# A nanobody against a Bacillaceae PH domain

A histidine stood in the middle of the helix that this nanobody faced, with side chains from CDR1 and CDR3 gathered around it. The helix belonged to a PH domain-containing protein from Bacillaceae, and the sequence used may be just one domain of it.

Target: MLISHPYIKVNRKIMNNEQHLIEIEENLVLYKDKVISASDYFHLQDVLDMSFKSISGDSGFLYLHTNRGVFSFHTKTNPVEFIHFYHHLKEKR

Starting nanobody: QVQLQESGGGLVQAGGSLRLSCAASGRTDSIALFAWFRQTPGKEREFVAAIGMKSGTTLYADSVKGRLTISRGNAKNTVSLQMNVLKPDDTAVYYCAAYVYINGRTYRYWGQGTQVTVSS

Modelled complex:
Amino acid sequence: MLISHPYIKVNRKIMNNEQHLIEIEENLVLYKDKVISASDYFHLQDVLDMSFKSISGDSGFLYLHTNRGVFSFHTKTNPVEFIHFYHHLKEKR
Amino acid sequence: QVQLQESGGGLVQAGGSLRLSCAASGRTDSIALFAWFRQTPGKEREFVAAIGMKSGTTLYADSVKGRLTISRGNAKNTVSLQMNVLKPDDTAVYYCAAYVYINGRTYRYWGQGTQVTVSS
Repeated sequence: MLISHPYIKVNRKIMNNEQHLIEIEENLVLYKDKVISASDYFHLQDVLDMSFKSISGDSGFLYLHTNRGVFSFHTKTNPVEFIHFYHHLKEKR
Repeated sequence: QVQLQESGGGLVQAGGSLRLSCAASGRTDSIALFAWFRQTPGKEREFVAAIGMKSGTTLYADSVKGRLTISRGNAKNTVSLQMNVLKPDDTAVYYCAAYVYINGRTYRYWGQGTQVTVSS
């Protein structure tokens, strides 16, 4: 793996016939040829762009613009280093 | 907004070593990644190495693995390229680049370049 970045994943669980939303920290992982989240596998060639929209301070949403649509990742820390390595890998290609 | 200055280039015999440095000035607090590129006349710039300033993560071109080492410099917003076992094919102008993320966009800034000449 080249670099990783943590994000918050919200899981829905049913306990005692009630819906609960649980936040779990996961990692987005960049490789030379792929990007992997807890739920998805993306070939790097299928990730067309990557961007970040800050909501408050370093927190915000990282977006993967892919051939399968836009995937959003809630991050509590600024992912711009992760984004820069991604753009660098794409630029070489 | 960002200015880059390379130093440390020069003439060296094959098998020798050089250490390049790149210092950033201006709006440097937004620089997350530095890279080195090189260019010979008549060819496009070729990637050499990159380093993430927060993580220390490094990436190398296959042609330079094991011989060239990128590292964060002692001074803030500086990077260096240690060049060992130099070959005539390493002769090029070496450029420093810095990557900055502003308003949802990535920008790349270039230095003026420093000449490295490796004699046989």

Every structure and binding outcome described here was computed, and none was measured. Numbering runs sequentially along each chain, with no antibody scheme applied.

That histidine was the target's H84, which met the binder's L33, Y99, Y101 and T106. Along the same helix, E81 hydrogen-bonded to CDR2, F85 and H88 offered rings to pack against, and E91 formed a salt bridge with the binder's R108. Each trial made two swaps in the best design so far, the working design, and was compared with it.

## Trial 1: L33R and L59T

L33R in CDR1 and L59T in CDR2 were predicted to be strongly affinity-reducing. The binder's L33 had rested against the target's H84 and F85, and L59 against the target's L2. The variant had no reliable docking arrangement. Putting a charge and a hydroxyl into these greasy contacts may have been costly, though neither swap could be blamed alone.

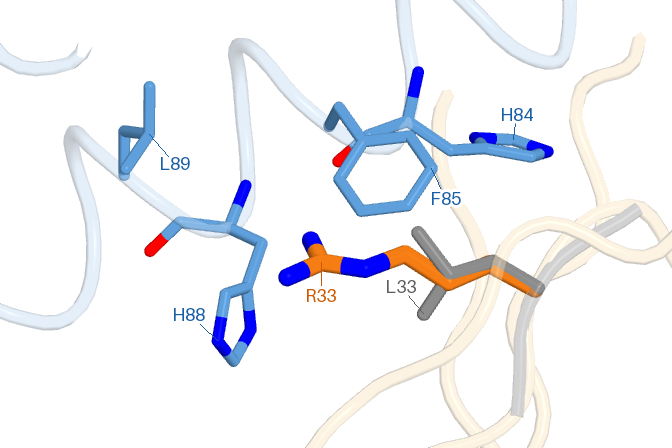
L33R laid onto the earlier pose near target H84, F85 and H88, with the old side chain gray, the new one orange and target residues blue. The close-ups each come from a single predicted structure, whose polar contacts are dashed; the text goes by what most predictions agree on, which may be fewer bonds.

## Trial 2: L33P and G52R

With L33P and G52R, predicted binding went sharply down. The binder's G52, in CDR2, had only grazed the target's E81 and F85, and the variant could not be placed with confidence. Arginine might look like a partner for E81, but it needs far more room than glycine. Proline may also have distorted CDR1.

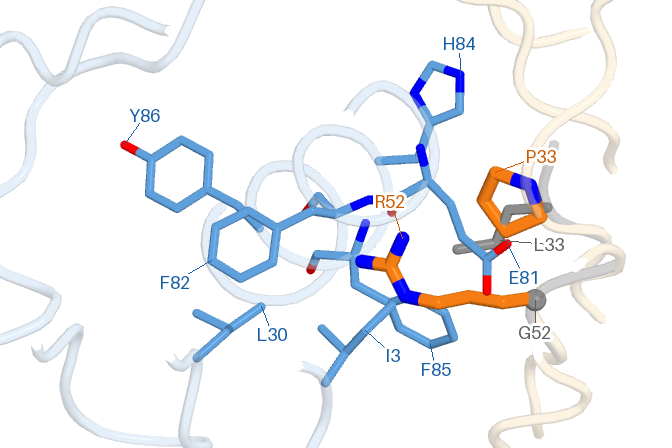
G52R and L33P laid onto the earlier pose near target E81, H84 and F85.

## Trial 3: G52A and V100T

G52A with V100T seemed, in the prediction, to hurt binding badly. V100, in CDR3, had merely brushed the target's H84, and no convincing complex emerged. Such faint contacts did not explain the loss. Even a methyl group at binder position 52 may have crowded the loop.

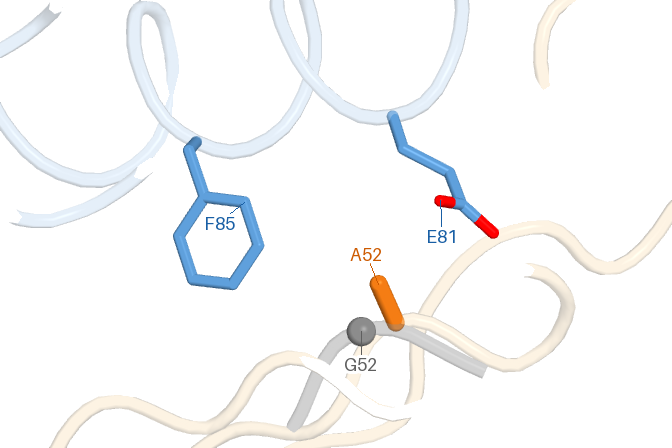
G52A beside target E81 and F85.

## Trial 4: T57F and T106Y

With T57F and T106Y, the binder was predicted to grip the target far worse. T57 in CDR2 had lain against the target's L2 and F85, while T106 in CDR3 had touched H84 and H87 and hydrogen-bonded to the latter. The variant's position was uncertain, perhaps because one or both rings outgrew the space a threonine had filled. The starting sequence remained the working design.

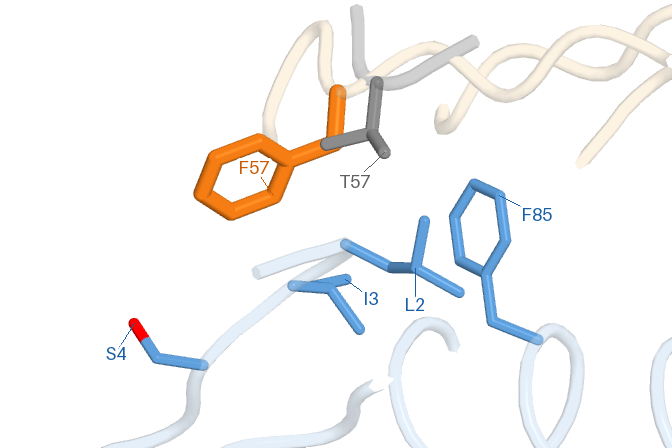
T57F beside target L2, I3 and F85.

## Trial 5: L33V and G56N

Once L33V and G56N were made, the binder was expected to hold on more tightly than the working design. The shorter V33 kept the target's H84 but lost F85, and binder position 56, in CDR2, made no lasting contact before or after.

Elsewhere, the binder's A32 reached V80 and L59 reached F85. Y101 lost I83 and its hydrogen bond to the target's F52 backbone, and T106 stopped packing against H84. This mixed exchange gave no clear reason for the gain. Both swaps were carried forward.

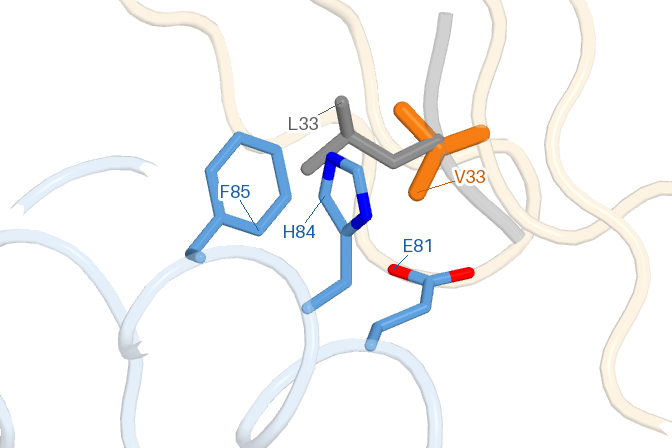
L33V beside target E81, H84 and F85.

## Trial 6: V33L and T57I

V33L with T57I greatly weakened predicted binding. In the working design, V33 had touched the target's H84, and T57 had sat against L2, I3 and F85. Both replacements were reasonable chemistry for those surfaces, yet no dependable pose resulted. The contacts offered no explanation.

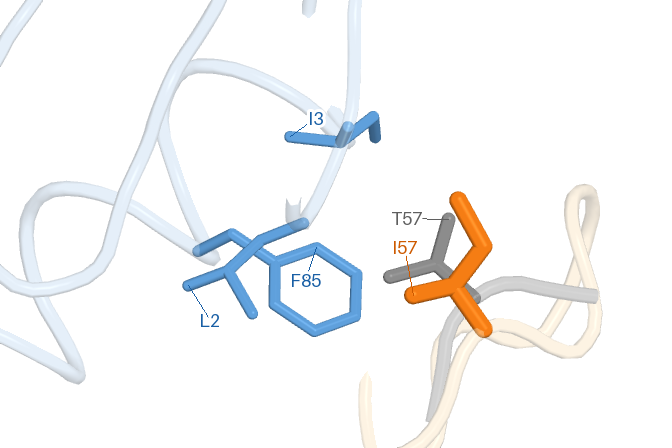
T57I beside target L2, I3 and F85.

## Trial 7: G52V and T57L

G52V and T57L came out as strongly affinity-reducing in the prediction. The binder's G52 had skimmed E81 and F85, next to T57 on its hydrophobic patch, and the variant found no settled position. Another side chain at position 52 had accompanied failure, which suggested a shortage of room, although leucine at 57 could have contributed.

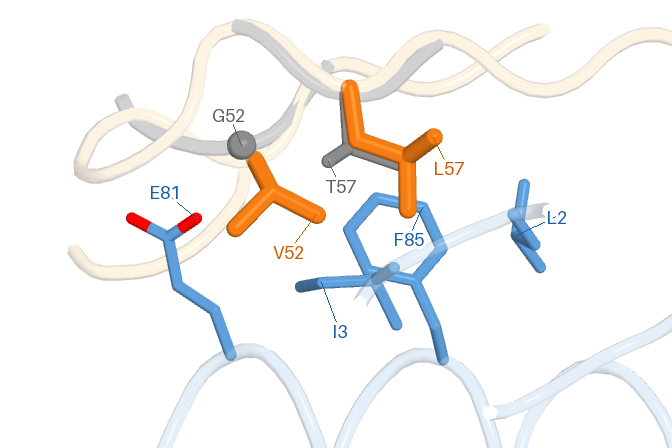
T57L and G52V laid onto the earlier pose near target L2, I3, E81 and F85.

## Trial 8: I31G and T57I

After I31G and T57I, predicted binding went up. I31 in CDR1 had made no consistent contact, whereas G31 lightly touched the target's E81 and H84. I57 kept I3 and F85 but gave up L2. Isoleucine retains threonine's branching while replacing its hydroxyl with a nonpolar group, which plausibly suited that patch.

The binder also shifted. Its D29 gained a hydrogen bond to H84, V33 reached F85, and framework E44 formed a salt bridge with the target's R93, while A32 left V80. Since T57I had been part of a failure in trial 6, its effect apparently depended on its surroundings, perhaps including a more flexible CDR1. Both swaps joined the working design.

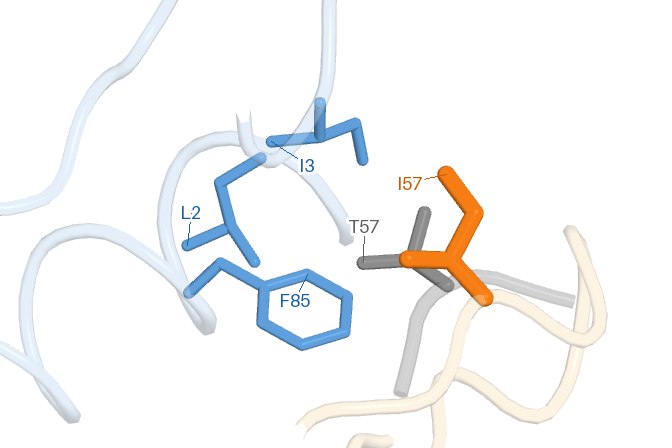
T57I beside target L2, I3 and F85.

## Trial 9: L59I and V100Q

L59I with V100Q appeared very harmful to modelled binding. Binder residue 59 moved from the target's L2 to F85, while Q100 only brushed H84, as valine had. The binder's I57 lost F85, D29 lost its bond to H84, and Y99 lost H87. New contacts from V33 to E81, Y101 to I83 and T106 to H87 evidently did not compensate. The differently branched I59 may have displaced I57 from F85.

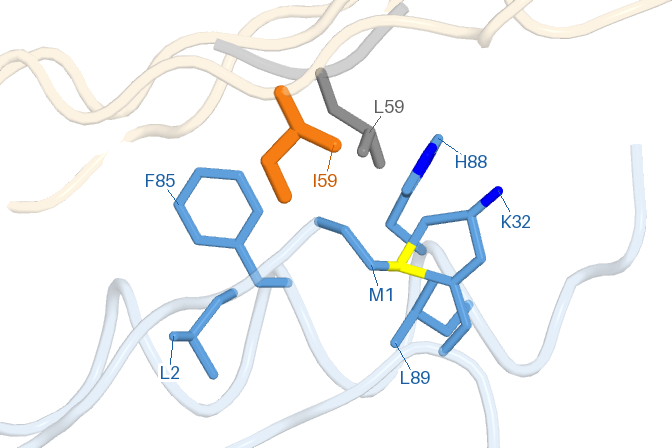
L59I beside target L2, F85 and H88.

## Trial 10: D29E and Y99K

Carrying D29E and Y99K, the binder had a much poorer predicted grip. The longer E29 in CDR1 lost aspartate's hydrogen bond to the target's H84. Y99 in CDR3 had spanned H84, H87 and H88 and hydrogen-bonded to H88, but lysine kept only H84, probably for want of a broad ring.

The pose moved, drawing the binder's F37 and E44 away from R93 and shifting V33 from F85 to E81. I57 picked up L2 and L59 picked up H88, apparently too little in return.

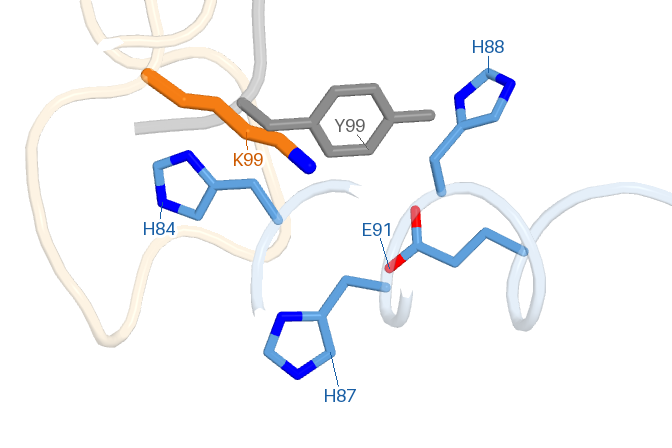
Y99K beside target H84, H87, H88 and E91.

## Trial 11: G52I and L59V

Once G52I and L59V were in place, the binder was expected to hold far more loosely than the working design. No trustworthy complex formed. Isoleucine added bulk where glycine had skimmed the target's E81 and F85, and valine shortened the side chain that had reached L2. Either could have been responsible.

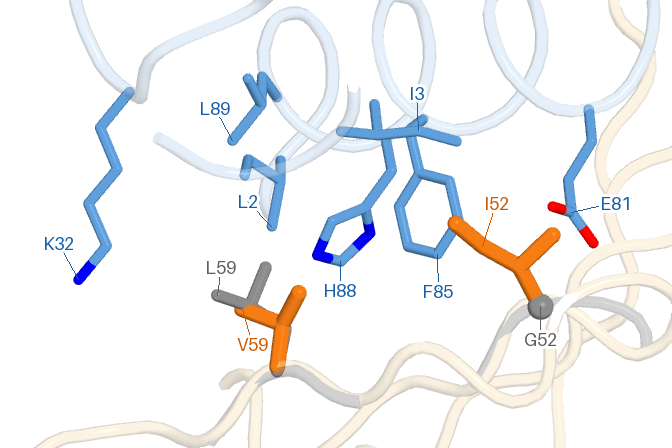
L59V and G52I laid onto the earlier pose near target L2, E81 and F85.

## Trial 12: K54N and R108K

K54N with R108K weakened predicted binding. In CDR2, N54 preserved the hydrogen bond to the target's E81, as one would expect for a backbone interaction. In CDR3, K108 kept the salt bridge to E91 and the bond to the R93 backbone, but lost arginine's packing against E91. The binder's D29 and E44 also lost their links to H84 and R93. Conserving the charge at 108 may not have been enough, although K54N removed a charge at the same time.

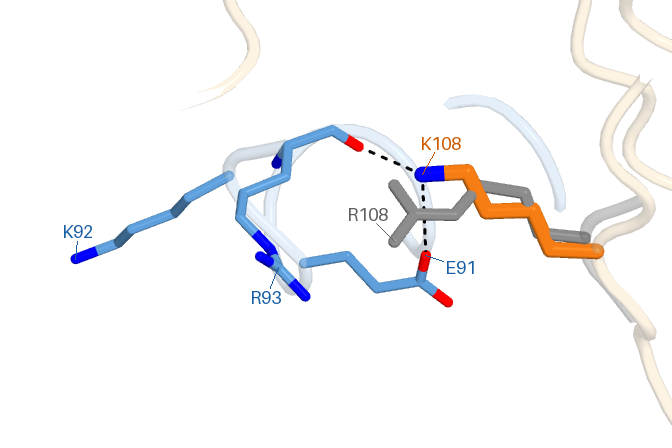
R108K beside target E91, K92 and R93.

## Trial 13: A32L and I51P

A32L in CDR1 and I51P in CDR2 were predicted to be strongly affinity-reducing. A32 had lightly touched the target's E81 and H84, and I51 had grazed F85. The variant could not be docked convincingly. Leucine may have crowded the helix, or proline may have disrupted the backbone leading into CDR2.

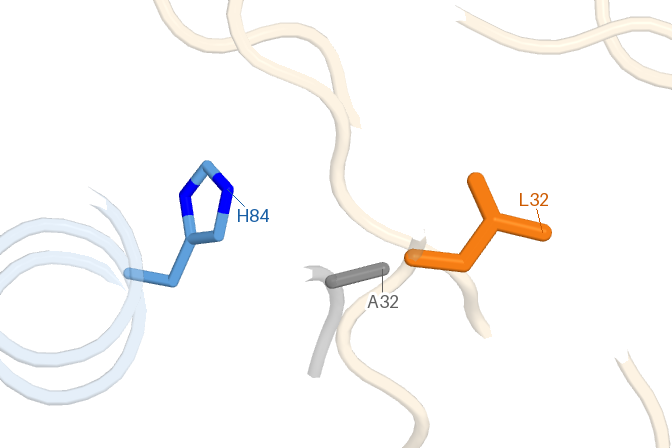
A32L laid onto the earlier pose near target H84.

## Trial 14: V33L and N56G

With V33L and N56G, predicted binding rose. L33 kept valine's contacts with the target's H84 and F85 and extended to H88, while binder position 56 still made no lasting contact. Leucine's reach plausibly helped, but V33L had accompanied failure in trial 6, when I31 and N56 were present, so the glycines probably mattered too. Both swaps were kept, undoing those of trial 5.

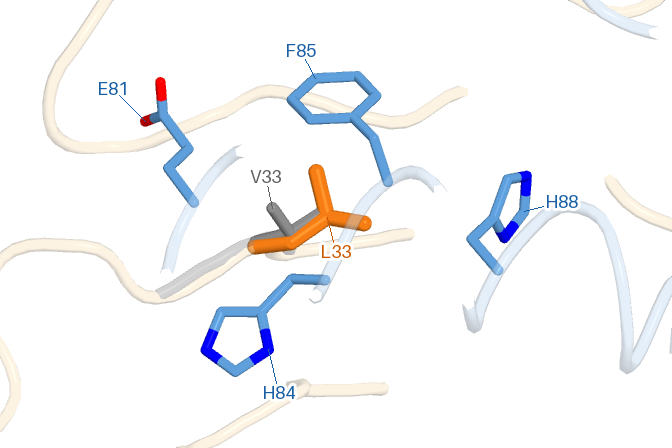
V33L beside target H84, F85 and H88.

## Trial 15: G31D and V100M

G31D with V100M seemed to matter little for predicted binding. D31 traded glycine's faint contacts with the target's E81 and H84 for packing against V80. M100, like valine, hardly reached H84. Both positions seemed peripheral enough to accept these side chains, and the working design was retained.

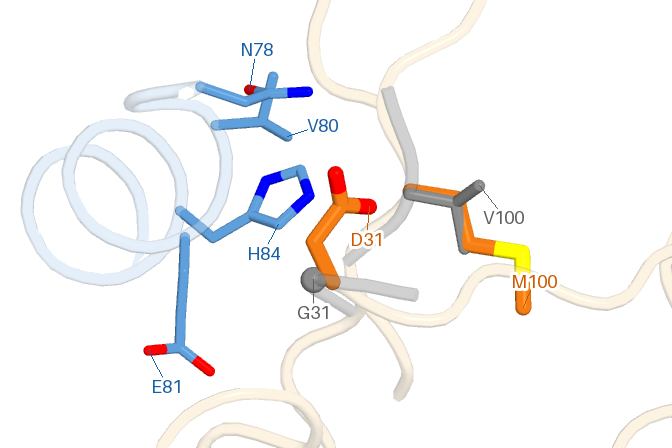
G31D and V100M beside target N78, V80, E81 and H84.

## Trial 16: G31D and Y99L

With G31D and Y99L, the binder was predicted to grip worse. D31 touched the target's V80 and hydrogen-bonded to N78. L99 still packed against H84 and H88, but lost H87 and the hydrogen bonds that Y99 had made to H84 and H88. The binder's L33 also lost H88, and T106 and R108 lost their bonds to H84 and the R93 backbone. Because G31D had been tolerated in trial 15, losing the tyrosine was the likelier cause.

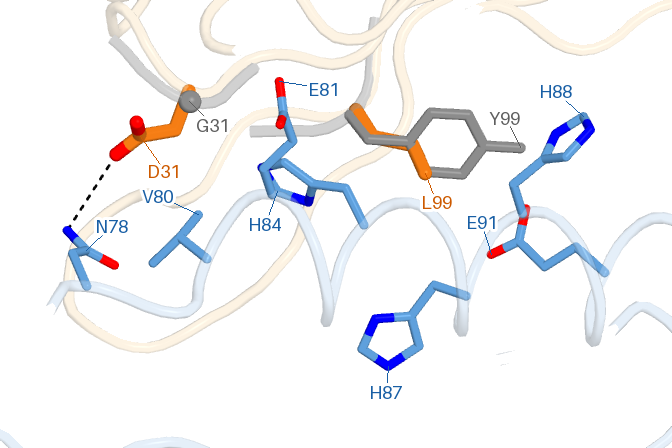
Y99L and G31D beside target N78, V80, H84, H87 and H88.

## What the target wants from a binder

The best design came from trial 14. It differed from the start only by I31G and T57I, yet was predicted to bind far better, with a confidently modelled interface.

Final nanobody: QVQLQESGGGLVQAGGSLRLSCAASGRTDSGALFAWFRQTPGKEREFVAAIGMKSGITLYADSVKGRLTISRGNAKNTVSLQMNVLKPDDTAVYYCAAYVYINGRTYRYWGQGTQVTVSS

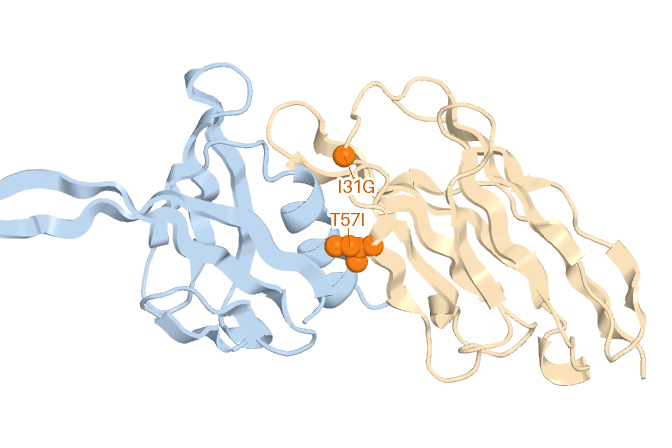
The final complex, with the target pale blue, the binder pale orange and side chains that differ from the start as orange spheres.

The predictions favored covering the target's H84, F85, H87 and H88 with nonpolar and aromatic side chains. In the final setting, that meant leucine at binder position 33, isoleucine at 57 against I3 and F85, and tyrosine at 99, offering both a ring and a hydroxyl. Y101, T106 and framework F47 completed the packing along the helix.

Polar contacts held the ends. The backbone of binder residues 53 to 55 and the S55 hydroxyl engaged the target's E81. At the other end, the predictions favored keeping R108 against E91, while the binder's E44 and F37 met R93.

They argued against any side chain at binder position 52, replacing L59 or Y99, prolines at 33 or 51, and large rings at 57 or 106. Every swap came with a partner, so these cautions are inferences, and positions 33 and 57 showed that the same side chain could fare very differently as its neighbors changed.